A tryptophan on a loop is the landmark of this site on the Immunity MXAN-0049 protein domain-containing protein of Roseimicrobium gellanilyticum. The binder is a nanobody. All structures and binding changes here are computed, not measured.

Target: MISPSTSVYKLEMICDDPLYEGLALSLDLPSRLGQDSLVDDITPGVNISPETRLWSQPNLAPGWQPPRCDGAVRPENDYPCINLFLPAFSKRAYDALSDLLLPNGELLPLVTHAGSFFFFNVTTIVDALDLEASKCKFWCDPPTTAVNVYHFEFLPDRLKGLSIFRILELPSFTFVTETFVERVKAAGLQGFCFRKVSPIPPDEHWRKNELILR

Starting nanobody: EVQLLESGGGLVQPGGSLRLSCAASGRTLGLLAMGWFRQAPGKGREFVATIYWFLGITYYGDSVKGRFTISRDNSKNTAYLQMNSLRAEDTAVYYCAALFLDRSSDHGNVIYEYWGQGTQVTVSS

Computed backbone of the complex, before any changes:
């Protein structure tokens, strides 16, 4: 019996190593007009129906004004997230991963002194978490936003063909499948931390899982 | 250290409007979301609205959809709750809450919850 189980990983920048400093939005930059305006414009228009559980991340490319980012990002760091969690890729990572990235989002240029980096706006958002089988803590009793997920269980049919995506319950987290992980390894890219979240035993704490590529 | 500074409550007639404000003091990195919850006397805490900070994604409780709007001002680290068409059943203490991602943990990124002290909203006919 073959049970097709897709391995899912939380994608992170390297933590707890000051040699892998990430990017940060500059506080005194005109990108406030572009970035803040885009966020303000889309807030009223991105209301998700709980009944359908469907939403899409609005495209940001029209009118994108590259924000300035600070940070002493090393040349080897291919994944120096903006503000700790917003995906950003080096030009090298873009070139190596574009066939996985471009179907699932937008690569949007940044202004940095550290080199060529791109914010990746993940537009593939899936309703793939099995809430009944997962162990979640939410802000309130009708679930809206998970504060913590102690155990992830995914609906396998909802993961077919995916490489990089977000889920409804944790929109600030970026998830990848084994396909993405294998491509990062094969390209020799650095600066990635992958934490396997599924499948793992229910008594295992996924946050202690780490595969660091440096 | 993050502190949430709340304002904007008060007494209003049915059908009226109020605007709540919640300012996060301190850090700007790692802010994931802000939102409001409310608690009427003798009742449990009820979710009102949340906004994901960078992405602008919003969620609303069923009882307030179409009447309340959550928004943000990134330059001030401040969320706003515009409450229109207020009803007697909206009377409650409203609590601002925020989620921050912090990488100071040995276990990578950790989400921390912060809560305000609460603001009374009273709708009386």
């Amino acid at each position: 019996m073959i049970s097709p189980s897709t391995s899912v990983y939380k994608l992170e920048m390297i933590c707890d190593d000051p040699l892998y400093e990430g990017l940060a939005l500059s506080l005194d930059l005109p990108s406030r007009l572009g970035q803040d305006s885009l966020v303000d414009d889309i807030t009223p228009g991105v209301n998700i129906s709980p009944e359908t559980r469907l939403w899409s991340q609005p495209n940001l490319a029209p009118g994108w004004q590259p924000p300035r980012c600070d940070g002493a990002v090393r040349p080897e760091n291919d994944y120096p997230c903006i503000n700790l969690f917003l995906p950003a890729f080096s030009k090298r990572a873009y070139d190596a991963l574009s066939d996985l990235l471009l179907p699932n989002g937008e690569l949007l240029p940044l202004v940095t002194h550290a080199g060529s980096f791109f914010f990746f706006n993940v537009t593939t958002i899936v309703d793939a978490l099995d809430l009944e089988a997962s162990k979640c803590k939410f802000w309130c009793d009708p679930p809206t936003t998970a504060v913590n997920v102690y155990h992830f269980e995914f609906l396998p049919d909802r993961l077919k063909g995916l490489s990089i995506f977000r889920i409804l319950e944790l929109p600030s987290f970026t998830f990848v499948t084994e396909t993405f992980v294998e491509r990062v390894k094969a390209a020799g890219l650095q600066g990635f931390c992958f934490r396997k979240v599924s499948p793992i035993p229910p008594d295992e704490h996924w946050r202690k899982n780490e595969l660091i590529l440096r | 250290e993050v502190q949430l500074l709340e304002s904007g409550g008060g007494l209003v007639q049915p059908g009226g409007s109020l605007r709540l404000s919640c300012a996060a003091s301190g850090r700007t990195l790692g802010l994931l979301a802000m939102g409001w919850f409310r608690q009427a006397p003798g009742k449990g805490r009820e979710f009102v609205a949340t906004i994901y900070w960078f992405l602008g994604i919003t969620y609303y409780g069923d009882s307030v959809k179409g009447r309340f709007t959550i928004s943000r001002d990134n330059s001030k680290n401040t969320a706003y709750l515009q409450m229109n068409s207020l009803r007697a059943e909206d009377t409650a203490v409203y609590y601002c809450a925020a989620l921050f991602l912090d990488r100071s943990s040995d276990h990578g990124n950790v989400i921390y919850e912060y809560w305000g002290q609460g603001t009374q909203v009273t709708v009386s006919s």

Numbering runs sequentially along each chain. Substituted residues belong to the nanobody, and the partners they touch belong to the target.

## Mutant 1

Leu55Ile and Gly56Arg alter CDR2, where Leu55 rests on the target's Pro171 and Gly56 grazes Val39 and Ile42. In silico, affinity falls far below that of the starting design. No reliable pose emerges, so the cause is uncertain, though arginine may not fit where glycine does.

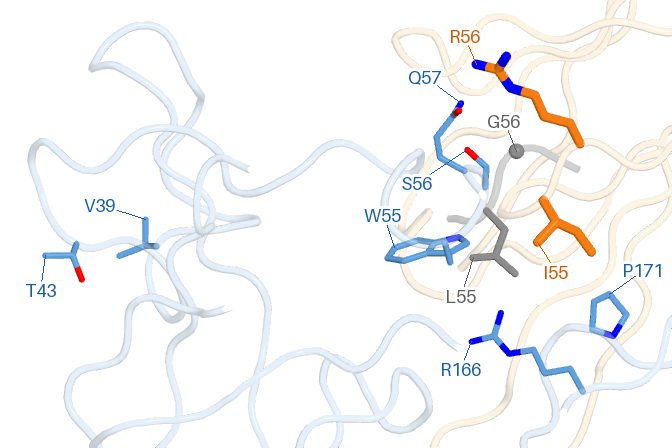
Leu55Ile and Gly56Arg near Val39 and Pro171, with old side chains gray, new ones orange and target residues blue. In every panel, a dashed line is a polar contact in that particular model; the text goes by what most predictions agree on, which may be fewer bonds.

## Mutant 2

Phe54Leu, Gly56Asn and Arg103Lys replace a ring lying against Leu86 and Phe119, the same glycine, and a CDR3 arginine touching Met13, Cys15 and Leu84. The modelled complex is tighter, and this becomes the running best.

In a shifted pose, Leu54 nestles among the target's Leu25, Asn83, Phe85 and Leu86. Lys103 keeps only Cys15, and Asn56 has no steady partner. Fuller hydrophobic packing may help, but no substitution can be credited alone.

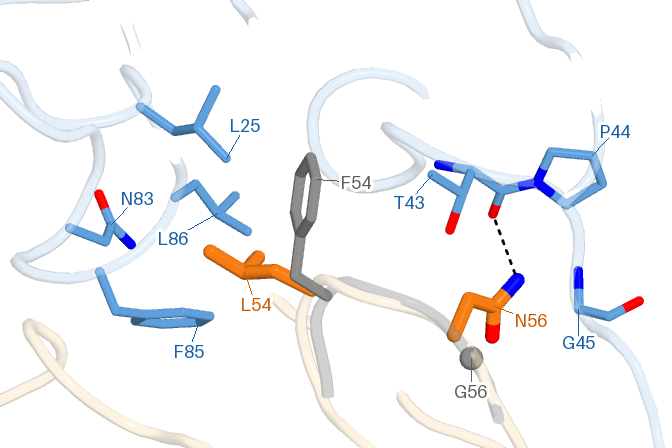
Phe54Leu and Gly56Asn, with target Leu25, Phe85 and Leu86.

## Mutant 3

Leu54Arg, Leu55Tyr and Tyr59Leu change CDR2's contacts with that hydrophobic cluster, with Leu86 and Pro171, and with Ile48, respectively. As a result, predicted affinity decreases sharply. The nanobody cannot be placed with confidence, perhaps because burying arginine's charge among nonpolar side chains is costly.

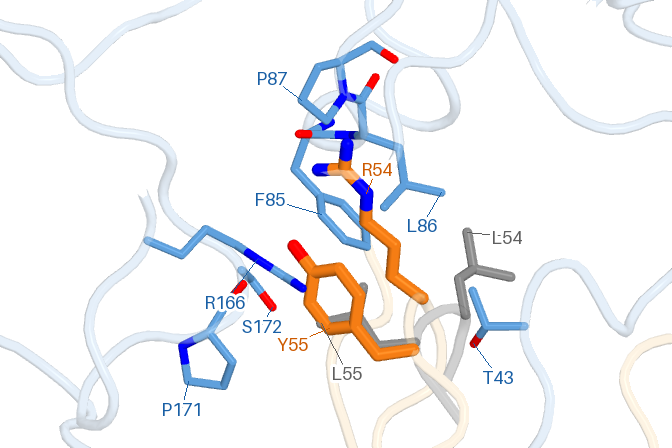
Leu54Arg and Leu55Tyr laid onto the earlier pose, near target Phe85, Leu86 and Pro171.

## Mutant 4

Leu29Tyr, Thr50Trp and Thr58Val are built into the running best. CDR1's Leu29 touches Asn83 and Leu84, while in CDR2 Thr50 meets Trp139 and Thr58 skims Val46 through Ile48. This mutant is the weaker binder by prediction.

Tyr29 retains only Leu84, Trp50 stays on Trp139, and Val58 reaches Gly45. Contacts also form elsewhere, so the decline has no obvious explanation.

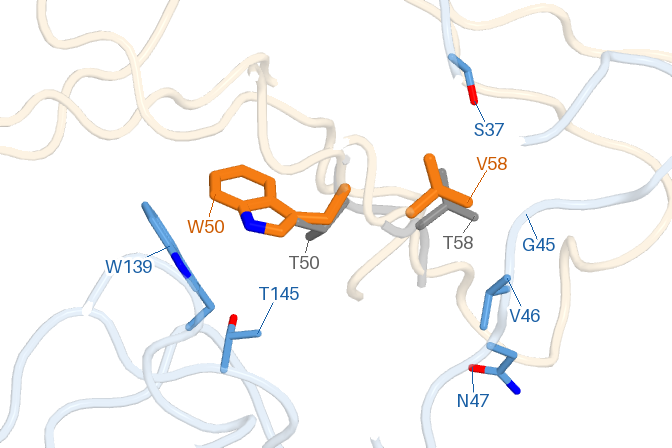
Thr50Trp and Thr58Val, with target Trp139 and Gly45.

## Mutant 5

Gly30Ala and Leu99Tyr accompany Leu55Tyr, again at the Leu86 and Pro171 contact. Gly30 brushes Asn83 and Leu84, and CDR3's Leu99 lies against Trp139 and Val147. Computed binding worsens greatly, leaving no trustworthy pose. All three side chains grow, so crowding is plausible.

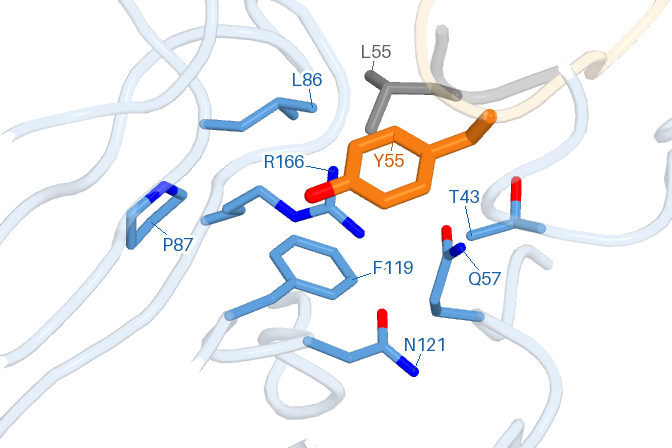
Leu55Tyr laid onto the earlier pose, near target Leu86 and Pro87.

## Mutant 6

Ile57Leu, Lys103Arg and Ile111Gln alter contacts with the target's Trp55, Cys15 and Phe173, respectively. Together they are expected to weaken binding.

The pose moves, bringing Leu57 to the target's Gln57. Arg103 and Gln111 hydrogen-bond to the backbones of Cys15 and Val147, but the nanobody's Asn109 loses its backbone bond to Arg207. New hydrogen bonds may not repay the cost of stripping water from polar groups.

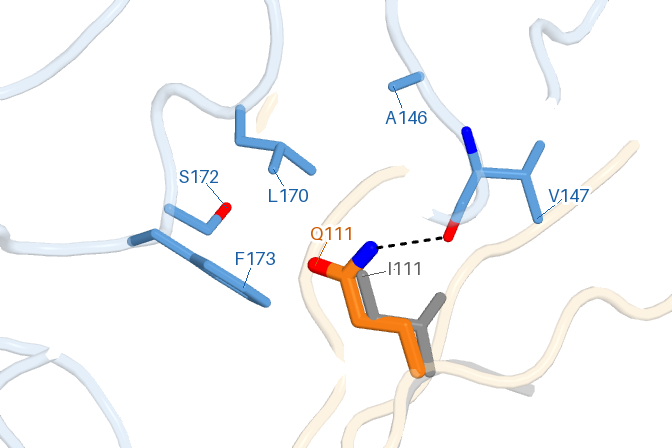
Ile111Gln, with target Val147 and Phe173.

## Mutant 7

Asn56Tyr, Asn109Arg and Ile111Leu replace an unpartnered residue, the one bonded to Arg207, and the one against Phe173. In silico, affinity declines relative to the running best.

Tyr56 grazes Gly34, Arg109 adds Cys15 and Leu84, and Leu111 keeps Phe173. The pose shifts and the nanobody's Lys103 leaves Cys15, suggesting that Arg109 competes for that spot.

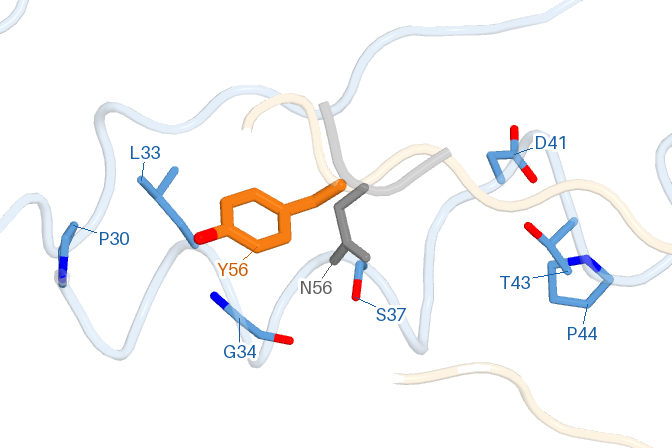
Asn56Tyr, with target Leu33 and Gly34.

## Mutant 8

Leu29Ala, Ala33Leu and Tyr59Ser trim the side chains on Asn83, Leu84 and Ile48 while enlarging one that just reaches Trp139. When they are introduced, the predicted complex is weaker.

In an altered pose, Leu33 meets Trp139, but Ala29 loses its partners, Ser59 only skims the target's Leu54, and the nanobody's Leu101 leaves Leu84. The lost packing probably outweighs the gains.

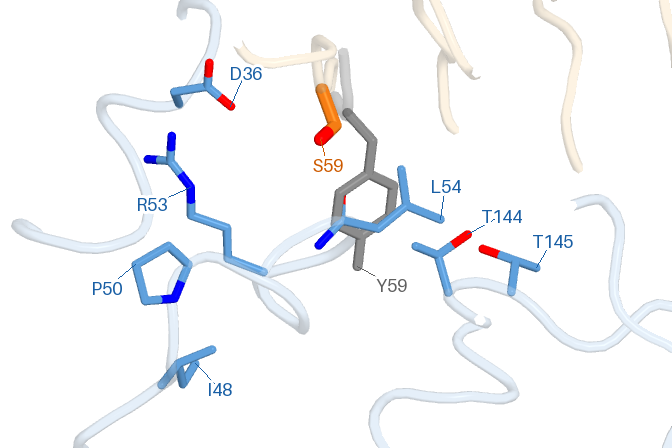
Tyr59Ser, with target Ile48 and Leu54.

## Mutant 9

Gly30Tyr and Leu31Glu change CDR1 residues lightly touching Asn83 through Phe85, and Tyr59Trp enlarges the ring on Ile48. Computed affinity drops steeply as a result.

Tyr30 meets Asn83 and Phe85, Trp59 meets Thr144, and Glu31 finds no lasting partner. The nanobody shifts, with Leu29 and Leu32 losing their hold on Asn83 through Phe85, possibly displaced by Tyr30.

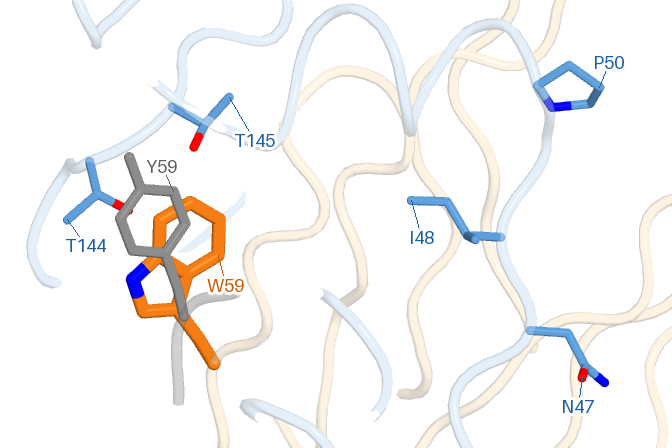
Tyr59Trp, with target Ile48 and Thr144.

## Mutant 10

Leu54Phe restores the ring at the hydrophobic cluster, while His107Thr and Asn109Leu change CDR3 residues touching Lys208 and Arg207. This mutant is predicted to be the stronger binder and becomes the running best.

Phe54 contacts Leu25, Phe85 and Leu86, Thr107 meets Arg207, and Leu109 adds Cys15 while keeping its backbone bond. The nanobody's Arg72 gains a salt bridge to Asp40. Since swaps in both directions at position 54 accompany gains, the other substitutions may matter more.

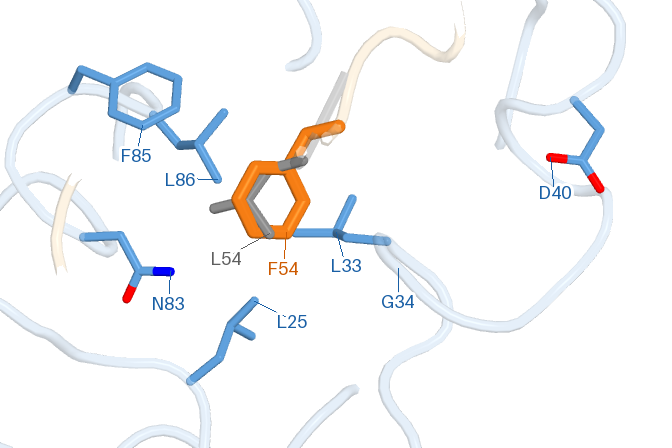
Leu54Phe, with target Leu25, Phe85 and Leu86.

## Mutant 11

Thr28Tyr changes a CDR1 residue without a steady partner, and Leu99Phe one resting on Trp139. The pair is expected to weaken binding greatly.

Tyr28 remains free and Phe99 still touches Trp139, but the pose shifts. The nanobody's Ala33 and Ala97 lose Trp139, and its Leu32 loses Ser172. The larger ring may wedge the surfaces apart.

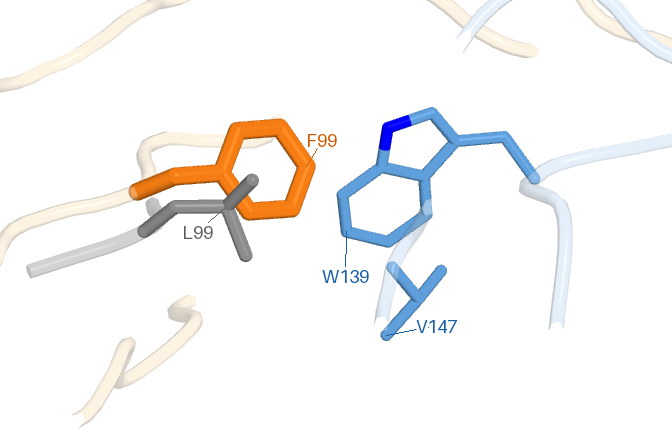
Leu99Phe, with target Trp139 and Val147.

## Mutant 12

Trp53Met in CDR2 and Phe100Val in CDR3 replace aromatics that make no stable target contact. In silico, affinity improves, giving a new running best.

Neither new side chain engages the target, although the nanobody's Ile57 gains Pro171 and its Ala33 loses Trp139. The contacts explain little, and the effect may come through loop shape.

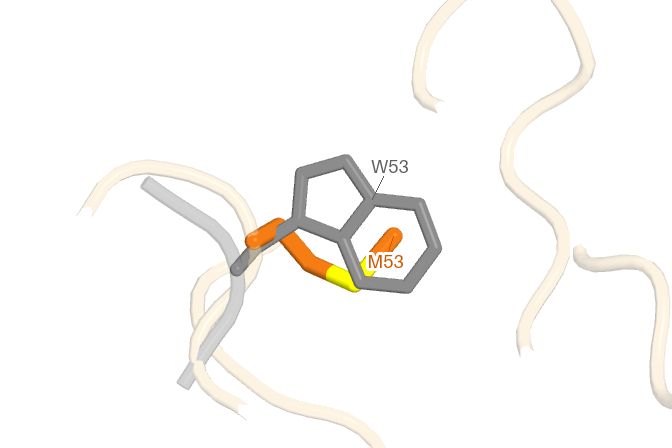
Trp53Met, with no target residue close enough to draw.

## Mutant 13

Leu29Ile, Phe54Tyr and Leu99Asp alter the contacts at Asn83 and Leu84, the hydrophobic cluster, and Trp139 and Val147. The modelled complex is much weaker and has no dependable pose. A carboxylate against Trp139 is a likely liability, though it is not tested alone.

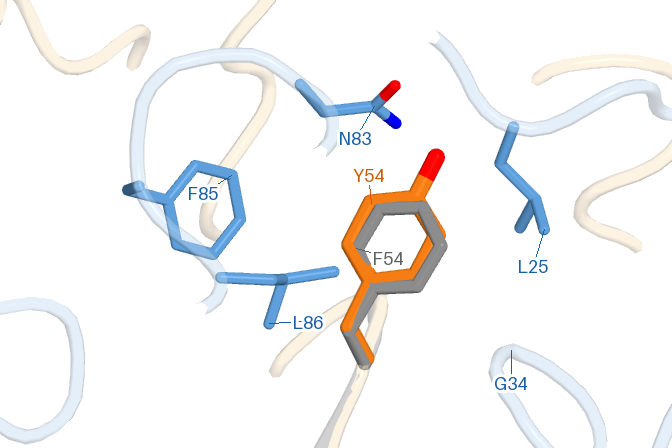
Phe54Tyr laid onto the earlier pose, near target Leu25, Phe85 and Leu86.

## Mutant 14

Leu31Tyr changes a residue brushing Phe85. Tyr52Arg removes a CDR2 ring that lies on Pro171 and hydrogen-bonds to Thr145. As a result, predicted affinity decreases greatly. No convincing pose remains, perhaps because arginine cannot reproduce tyrosine's combination of packing and bonding.

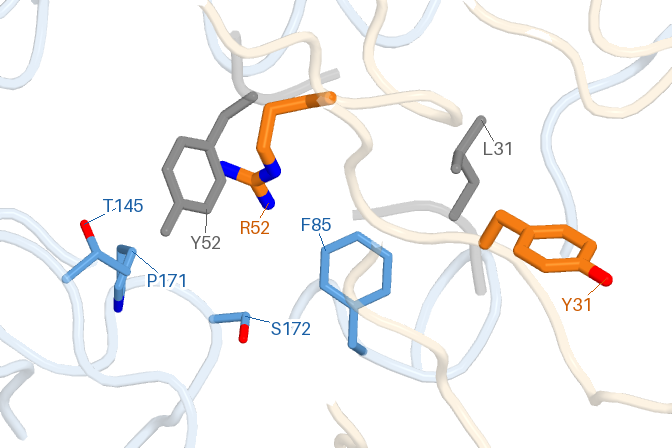
Leu31Tyr and Tyr52Arg, with target Phe85, Thr145 and Pro171.

## Mutant 15

Tyr59Phe, Asp102Gly and Asp106Asn change a ring now on Thr144, an aspartate grazing Leu84, and another salt-bridged to Lys208. Computed binding worsens severely. Without a reliable pose the reason is unclear, but losing the charge pair is a candidate.

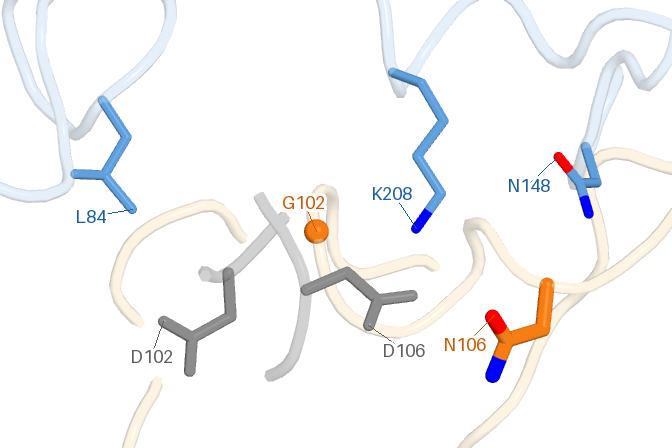
Asp102Gly and Asp106Asn laid onto the earlier pose, near target Leu84 and Lys208.

## What the predictions favor

Mutant 12 is the overall best, predicted to bind far better than the start. It carries Trp53Met, Gly56Asn, Phe100Val, Arg103Lys, His107Thr and Asn109Leu.

Final nanobody: EVQLLESGGGLVQPGGSLRLSCAASGRTLGLLAMGWFRQAPGKGREFVATIYMFLNITYYGDSVKGRFTISRDNSKNTAYLQMNSLRAEDTAVYYCAALVLDKSSDTGLVIYEYWGQGTQVTVSS

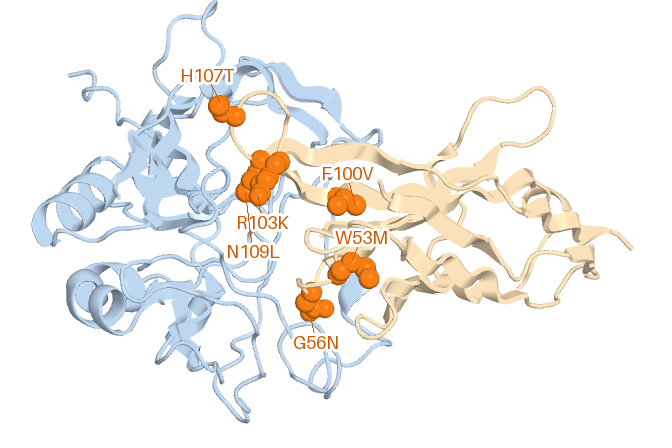
The final complex, with the target pale blue, the nanobody pale orange and side chains that differ from the start as orange spheres.

The predictions favor a closely fitted, largely hydrophobic interface. The nanobody's Phe37, Thr50, Ala97 and Leu99 surround the target's Trp139. Its leucines at 29, 32 and 101, with phenylalanine or leucine at 54, cover the target's Asn83 through Leu86. Leu55 rests on Pro171, Tyr59 on Thr144, Lys103 and Leu109 on Cys15, and Ile111 on Phe173. Polar links complete the fit, from the nanobody's Tyr52 to Thr145, Asp106 to Lys208 and Glu113 to Lys137.

Because substitutions always come in groups, lessons about single positions remain inferences. The predictions disfavor charge at nanobody positions 52, 54 and 99, aromatic rings at 55 and 99, and replacing Leu29, Tyr59 or Ile111. They favor preserving those contacts while using smaller side chains at 53 and 100, just outside the interface.